# A helical minibinder against a Fulvivirga DUF2383 protein

The starting design was a 72-residue minibinder that laid two helices against the helical surface of a DUF2383 domain-containing protein from Fulvivirga. All structures and binding effects described here were predicted by computation, not measured at the bench.

Target sequence: MSSEKKAIKDVLDICHDGIKGYEQAAKDIHNEEFRTIFNRLAQQRKLFIEELKNDMRDRGAELEDTGTIKGYFHRNWLDLKAKFSEKEDTVIIDEARTGEKEALEVYEKAINSDVPRYIKDRLEQQKRLIAGAIEQLNEFEREVTAHHGSSI

Starting binder sequence: EESVAEIMAKMAKDDLKLVLRLLKRIKKNKNKNGDDDSDSDDKSLLKLIAILIRMAIADIIYVIADKDKKKD

Here is the predicted structure of the unmutated complex.
């Protein structure tokens, strides 16, 4: 497999991992606001996959999307869930944050590879949305924690 | 199979539902108390609403900017 095809495959795989990871987080989370955010982030990953498919199809390029999962996001989630019968919402949010950082690493590696410019531009756009989601997740968690622990 | 536009519409609809639920929670707090003593809780709920609005706006700006680039 060429390095270009491998880079694109790695991005598609981390997006599929993200869909399953966020769908599981939405099932496990107790806070309804975070449940909505996690479902929304799963939809964002579906959007990323469809955008890449459309960009490549528009240029006549071959795209292999097998839906294969490498387990970057999903594996960490399953290991911690198996140890705890009931998770705190903060643990679930921390795991989501870790999965987003792994997605950023996969995106950065693909952007620095020999992919065509139109793919690089798309990946840069998607990477910015992932980075934005991490910051908003952090800010949202701080406000929920402050609200929940209102000792004042 | 969903299109890009359909996925964006679902995200926007879910964002609006959550914002409306948080606004209803603020309205209930003010009606029950009738004063400014819940300012810490209301400030937190307003900040949560602001975060959700920024997420929705970021998605919309992203789609608009992408379409403008493709026109050029």
């Amino acid at each position: 497999m060429s390095s270009e095809k491998k880079a694109i495959k790695d991005v598609l795989d981390i997006c599929h991992d993200g869909i399953k990871g966020y769908e599981q987080a939405a099932k496990d989370i107790h806070n309804e606001e975070f449940r909505t955010i996690f479902n929304r982030l799963a939809q964002q990953r579906k959007l990323f996959i469809e955008e890449l498919k459309n960009d490549m199809r528009d240029r006549g390029a071959e795209l292999e999307d097998t839906g294969t999962i490498k387990g970057y996001f999903h594996r960490n989630w399953l290991d911690l869930k198996a140890k705890f019968s009931e998770k705190e919402d903060t643990v679930i949010i921390d795991e989501a944050r870790t999965g987003e950082k792994e997605a950023l690493e996969v995106y950065e590696k693909a952007i620095n590879s020999d992919v065509p410019r139109y793919i690089k531009d798309r990946l840069e756009q998607q990477k910015r949305l992932i980075a934005g989601a991490i910051e908003q997740l952090n800010e949202f968690e701080r406000e929920v924690t402050a609200h929940h622990g209102s000792s004042i | 199979e969903e299109s890009v536009a359909e996925i964006m519409a679902k995200m926007a609809k879910d964002d609006l539902k959550l914002v409306l639920r948080l606004l209803k929670r603020i309205k209930k707090n003010k009606n029950k108390n009738g004063d400014d003593d819940s300012d810490s809780d209301d400030k937190s709920l307003l900040k949560l609403i602001a975060i959700l609005i920024r997420m929705a706006i970021a998605d919309i700006i992203y789609v608009i900017a992408d379409k403008d680039k493709k026109k050029d």

On the binder's first helix, Val4, Ile7 and Met8 gathered around target Leu47, while Asp15, Arg21 and Arg25 formed salt bridges with target Arg40, Glu32 and Glu33, respectively. On its second helix, Leu48, Ile51 and Leu52 covered target Phe140. Farther along, binder Met55 and Asp59 met target Arg40, and binder Tyr62 and Asp66 reached target Arg122.

## The first helix along target Thr36 and Arg40

The D14T mutant was predicted to bind about as well as the starting design. Binder Asp14 had only grazed target Thr36, whereas threonine rested against both Thr36 and Arg40. The added contact brought no evident benefit, and the starting design remained the running best.

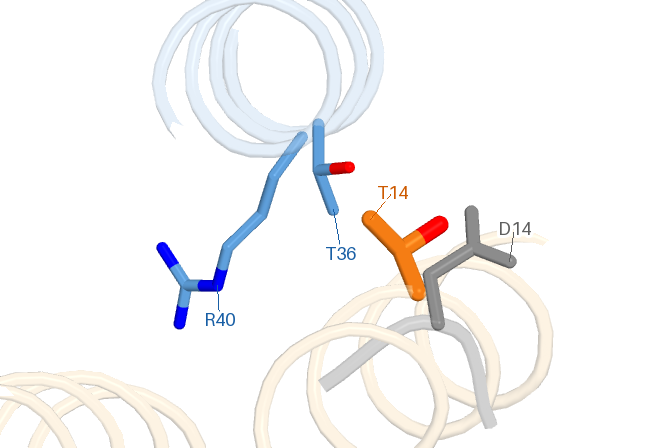
D14T beside target Thr36 and Arg40, with the old side chain in gray, the new one in orange and target residues in blue. In every panel, a dashed line is a polar contact in that particular model; the text follows the consensus of the predictions, so the two can differ.

L18F made predicted binding worse and was discarded. The binder's leucine had lain against target Glu33 and Thr36. A rigid, larger ring may have been hard to accommodate there, but the mutant could not be placed reliably enough to tell.

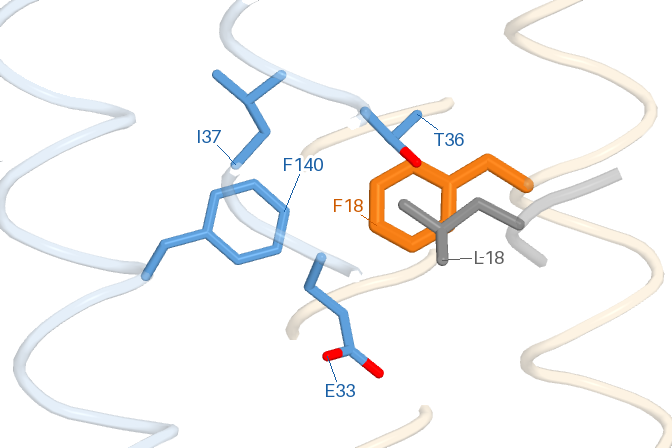
L18F with target Glu33, Thr36, Ile37 and Phe140.

## The Leu47 patch and the middle of the second helix

The double mutant V4H/M55T was also predicted to bind worse. It put a polar ring where binder Val4 had touched target Leu47, and a short, branched side chain where binder Met55 had reached target Arg40 and Gln136. No dependable arrangement of the complex emerged, and neither replacement could be blamed separately.

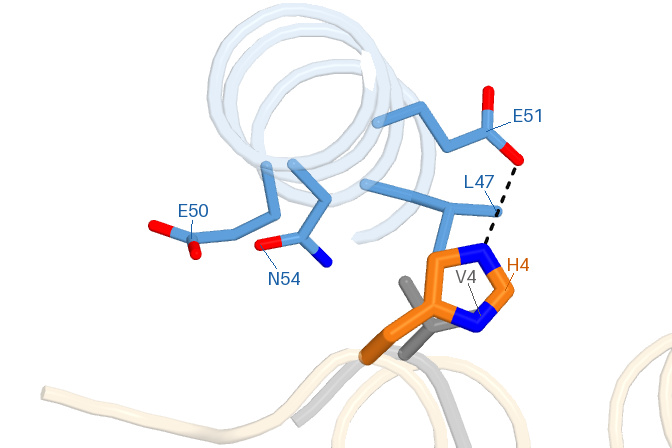
V4H with target Leu47, Glu50, Glu51 and Asn54.

With M55Q alone, the design was predicted to bind far better, and it became the running best. Methionine had leaned on target Arg40 and Gln136, with a backbone hydrogen bond to the arginine. Glutamine instead lay against target Gly132 and hydrogen-bonded to the backbone of target Leu129. Glycine leaves the neighboring helix backbone accessible, which probably suited a side chain with methionine's reach and an amide tip. Elsewhere, binder Arg25 and Lys47 gained salt bridges to target Glu143 and Glu139, respectively.

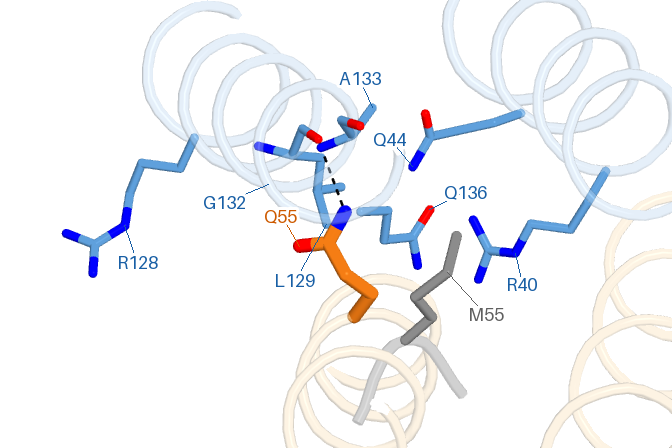
M55Q with target Arg40, Leu129, Gly132 and Gln136 among its neighbors.

Adding M8H to this design gave far worse predicted binding. Histidine still touched target Leu47, as the first-helix methionine had, but the two newly gained salt bridges disappeared. A polar ring was probably a poor partner for leucine, and the distant losses suggested a shift in how the binder sat.

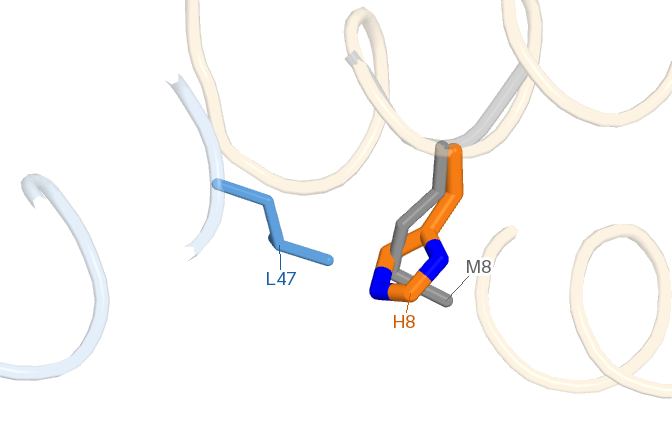
M8H beside target Leu47.

The V4K/M8H mutant was likewise predicted to bind far worse, leaving the running best unchanged. Two nonpolar partners of target Leu47 became charged or polar at once. That plausibly spoiled a hydrophobic patch, although the modelled complex was too uncertain to reveal the new contacts.

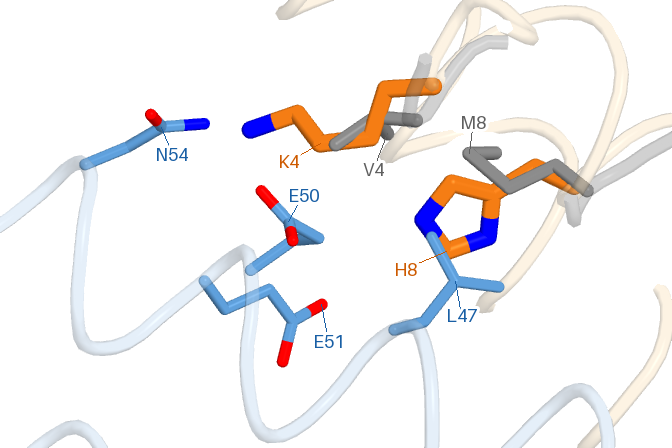
V4K and M8H with target Leu47, Glu50, Glu51 and Asn54.

## The target helix from Glu32 to Arg40

Together, L18V and R21Q were predicted to weaken binding and were not kept. At binder position 18, valine retained target Thr36 and Ile37 but traded Glu33 for Phe140. At binder position 21, glutamine hydrogen-bonded to target Thr36 but gave up arginine's salt bridge to target Glu32. Binder Arg25 also lost its bridge to target Glu143, so reduced charge pairing may have contributed.

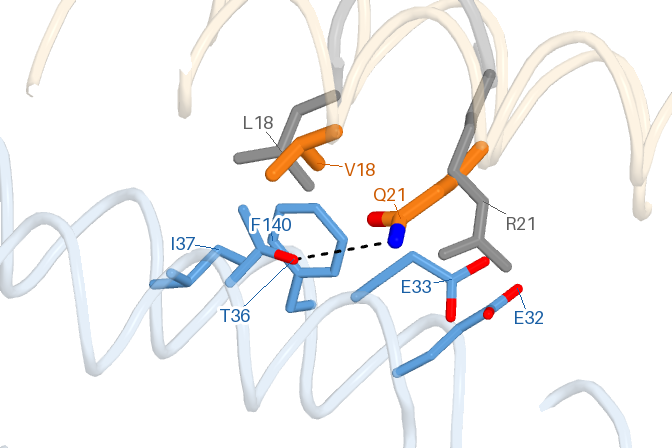
L18V and R21Q with target Glu32, Glu33, Thr36, Ile37 and Phe140.

The D14L/L52M mutant was predicted to bind better, and both replacements joined M55Q in the running best. Binder Asp14 had by then settled against target Thr36 and Arg40, and leucine extended that contact to Asn39. On the second helix, binder Leu52 had touched target Phe140, whereas methionine only brushed target Gln136. Binder Tyr62 also gained packing against target Leu47, Glu51 and Arg122. Leucine may have helped by covering the carbon portions of polar side chains, but neither replacement was tested alone.

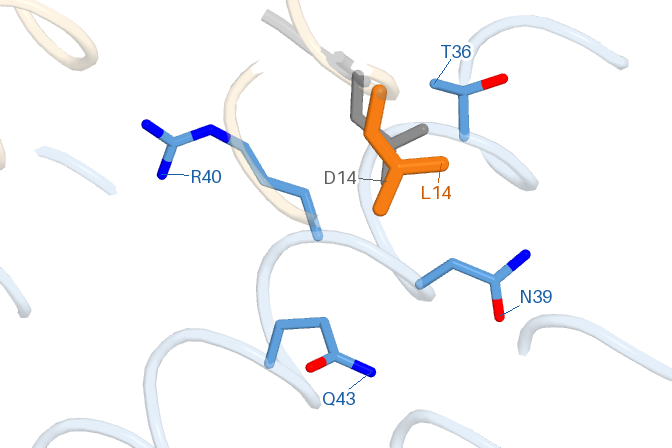
D14L with target Thr36, Asn39, Arg40 and Gln43.

E1N with R21S left predicted binding essentially unchanged, and the pair was not retained. The binder's first residue, in a loop, hardly reached target Glu50 in either form. Binder Arg21 had hydrogen-bonded to target Thr36 and the backbone of Glu32; serine bonded to target Glu33 instead, perhaps compensating for the loss.

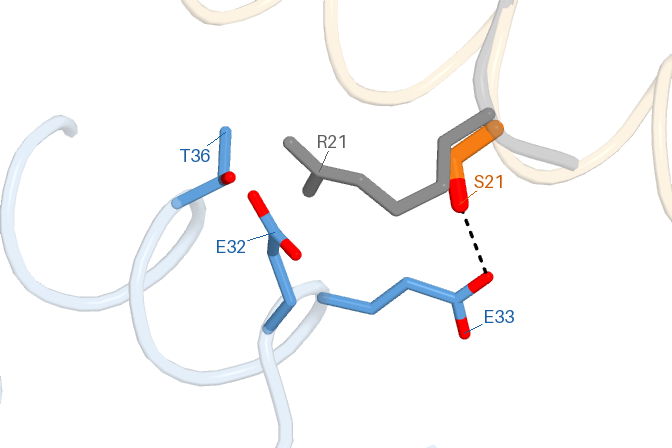
R21S with target Glu32, Glu33 and Thr36.

## The two ends of the interface

When V4K and M8H were introduced into the updated running best, the mutant was predicted to bind worse. Binder Lys4 kept valine's contacts with target Leu47 and Glu51 and added Glu50 and Asn54, while binder His8 stayed on target Leu47. However, binder Gln55 left target Gly132, gaining a hydrogen bond to Gln136, and binder Asp59 lost its hydrogen bond to target Gln44. Lysine formed no salt bridge with the nearby glutamates, so there may have been little to offset the added polarity.

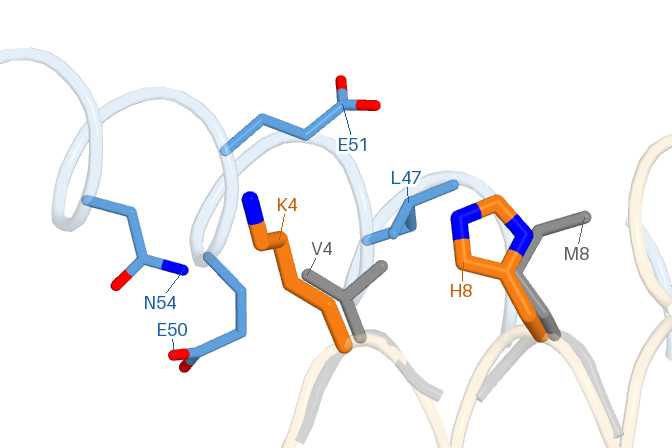
V4K and M8H near target Leu47, Glu50, Glu51 and Asn54.

Predicted binding also declined with L22F/D41I. Binder Phe22 kept leucine's contact with target Phe140 and added Glu33. On the second helix, binder Asp41 had hydrogen-bonded to target His147, a bond that isoleucine's side chain could not make, and it found no lasting partner. Binder Tyr62 also lost some packing. These losses may have outweighed the gains, which included a salt bridge from binder Arg21 to target Glu32.

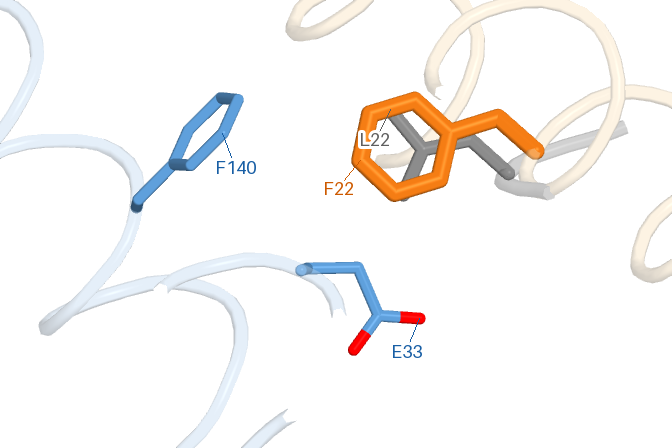
L22F with target Glu33 and Phe140.

S40K made no appreciable difference to predicted binding and was not carried forward. Neither serine nor lysine at this second-helix position held a steady contact with the target, which probably explained why the added charge mattered so little.

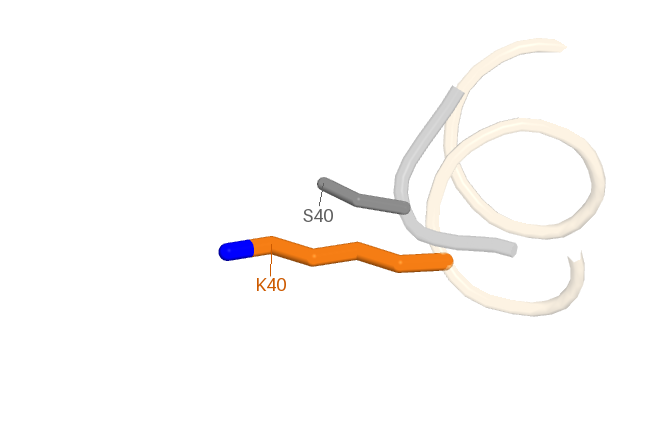
S40K, with no target residue near enough to be drawn.

The V4K/S44I mutant was predicted to bind far worse. Binder Lys4 remained on target Leu47 but exchanged Glu51 for Glu50, and binder Ile44 pressed against target Glu143, which serine had scarcely reached. Meanwhile, binder Asp59 lost its hydrogen bond to target Gln44, and binder Tyr62 withdrew from target Leu47 and Glu51. The recurrence of V4K in poorer mutants made it a suspect, though it never appeared by itself.

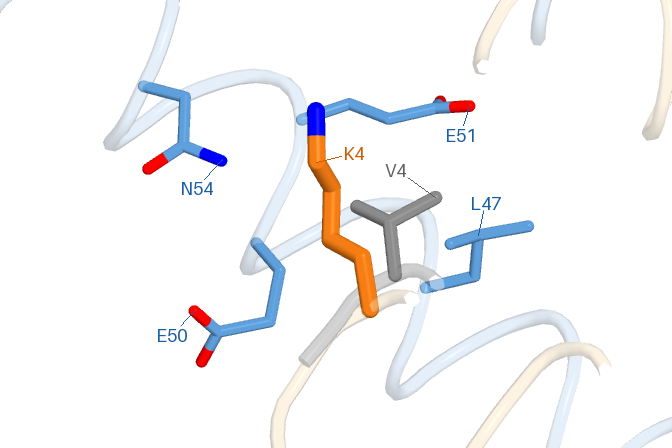
V4K with target Leu47, Glu50, Glu51 and Asn54.

## The surroundings of binder Tyr62

Combining L14M with Y62F gave worse predicted binding. Binder Met14 kept leucine's contacts with target Asn39 and Arg40 and swapped Thr36 for Gln43. Binder Tyr62 had nestled among target Leu47, Phe48, Glu51, Gln125 and Leu129 while hydrogen-bonding to target Arg122 and Gln126. Phenylalanine, lacking the hydroxyl, touched only Gln125 and Leu129. The hydroxyl thus appeared to anchor the ring between target helices, although L14M could have shared in the decline.

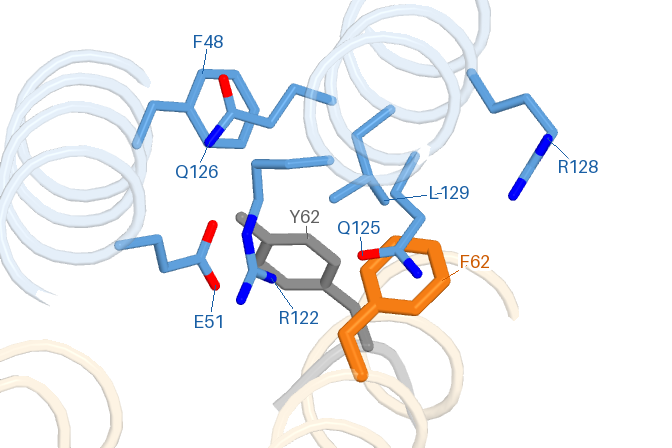
Y62F with target Phe48, Glu51, Arg122, Gln125, Gln126, Arg128 and Leu129.

## The binder's termini and first helix

The E1N/N29T mutant was predicted to bind much like the running best, which stayed in place. Binder residue 1 again only skimmed target Glu50, and neither asparagine nor threonine at binder position 29 engaged the target consistently. Both positions seemed peripheral to recognition.

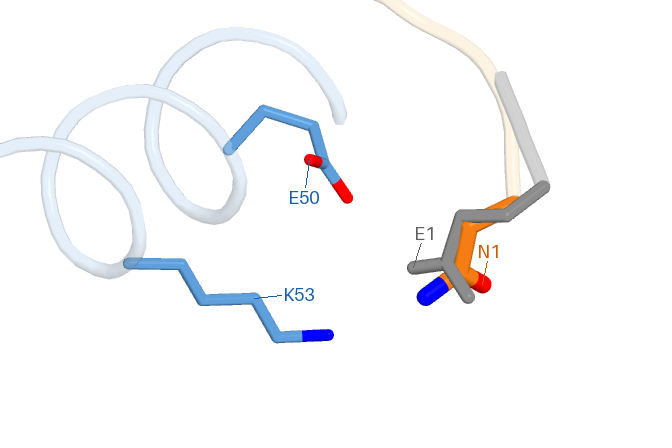
E1N with target Glu50 and Lys53.

For L18H with K69A, the prediction was worse binding. Binder His18 kept leucine's contacts with target Glu33, Ile37 and Phe140 and added Thr36, while binder Ala69 lost only lysine's glancing contact with target Gln125. Contact loss therefore explained little. The likelier cost, not separately tested, was placing a polar ring against nonpolar target Ile37 and Phe140.

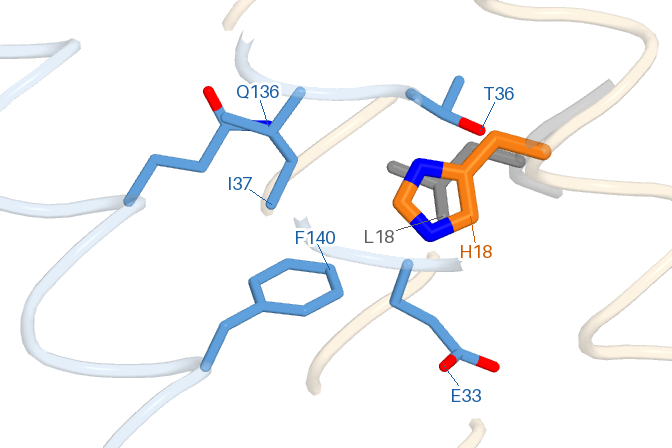
L18H with target Glu33, Thr36, Ile37, Gln136 and Phe140.

## The interface as a whole

The best design overall carried D14L, L52M and M55Q. Its interface was modelled with confidence, and it was predicted to bind far better than the starting design.

Final binder sequence: EESVAEIMAKMAKLDLKLVLRLLKRIKKNKNKNGDDDSDSDDKSLLKLIAIMIRQAIADIIYVIADKDKKKD

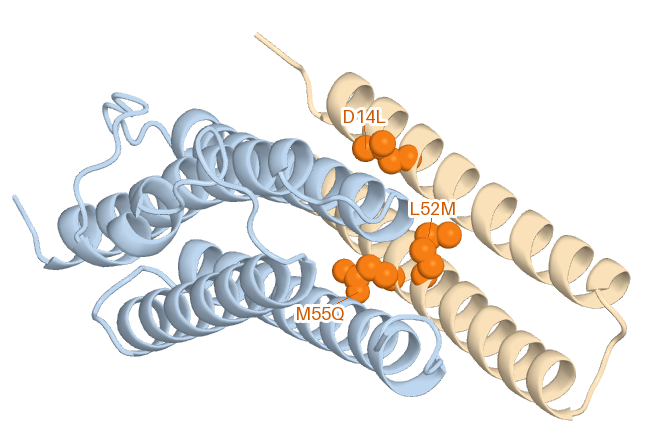
The final complex, with the target in pale blue, the binder in pale orange and the side chains changed by D14L, L52M and M55Q as orange spheres.

The predictions most clearly favored glutamine at binder position 55, where its amide could reach the target backbone at Leu129, beside Gly132. Nearby, they favored keeping binder Tyr62 bonded to target Arg122 and Gln126. Leucine at binder position 14 and methionine at 52 were favored as a pair. The best design also retained binder Asp15 and Asp59 around target Arg40, and offered binder Arg25, Lys47 and Arg54 to the target's glutamates, although none of these was varied.

Along the binder's first helix, the predictions favored nonpolar side chains of moderate size: Val4 and Met8 against target Leu47, and Leu18 against target Ile37 and Phe140. They disfavored histidine at binder position 8 and phenylalanine at 18. Double mutants further cautioned against polar residues at binder positions 4 and 18, and against giving up the hydrogen bonds of binder Asp41 and Tyr62.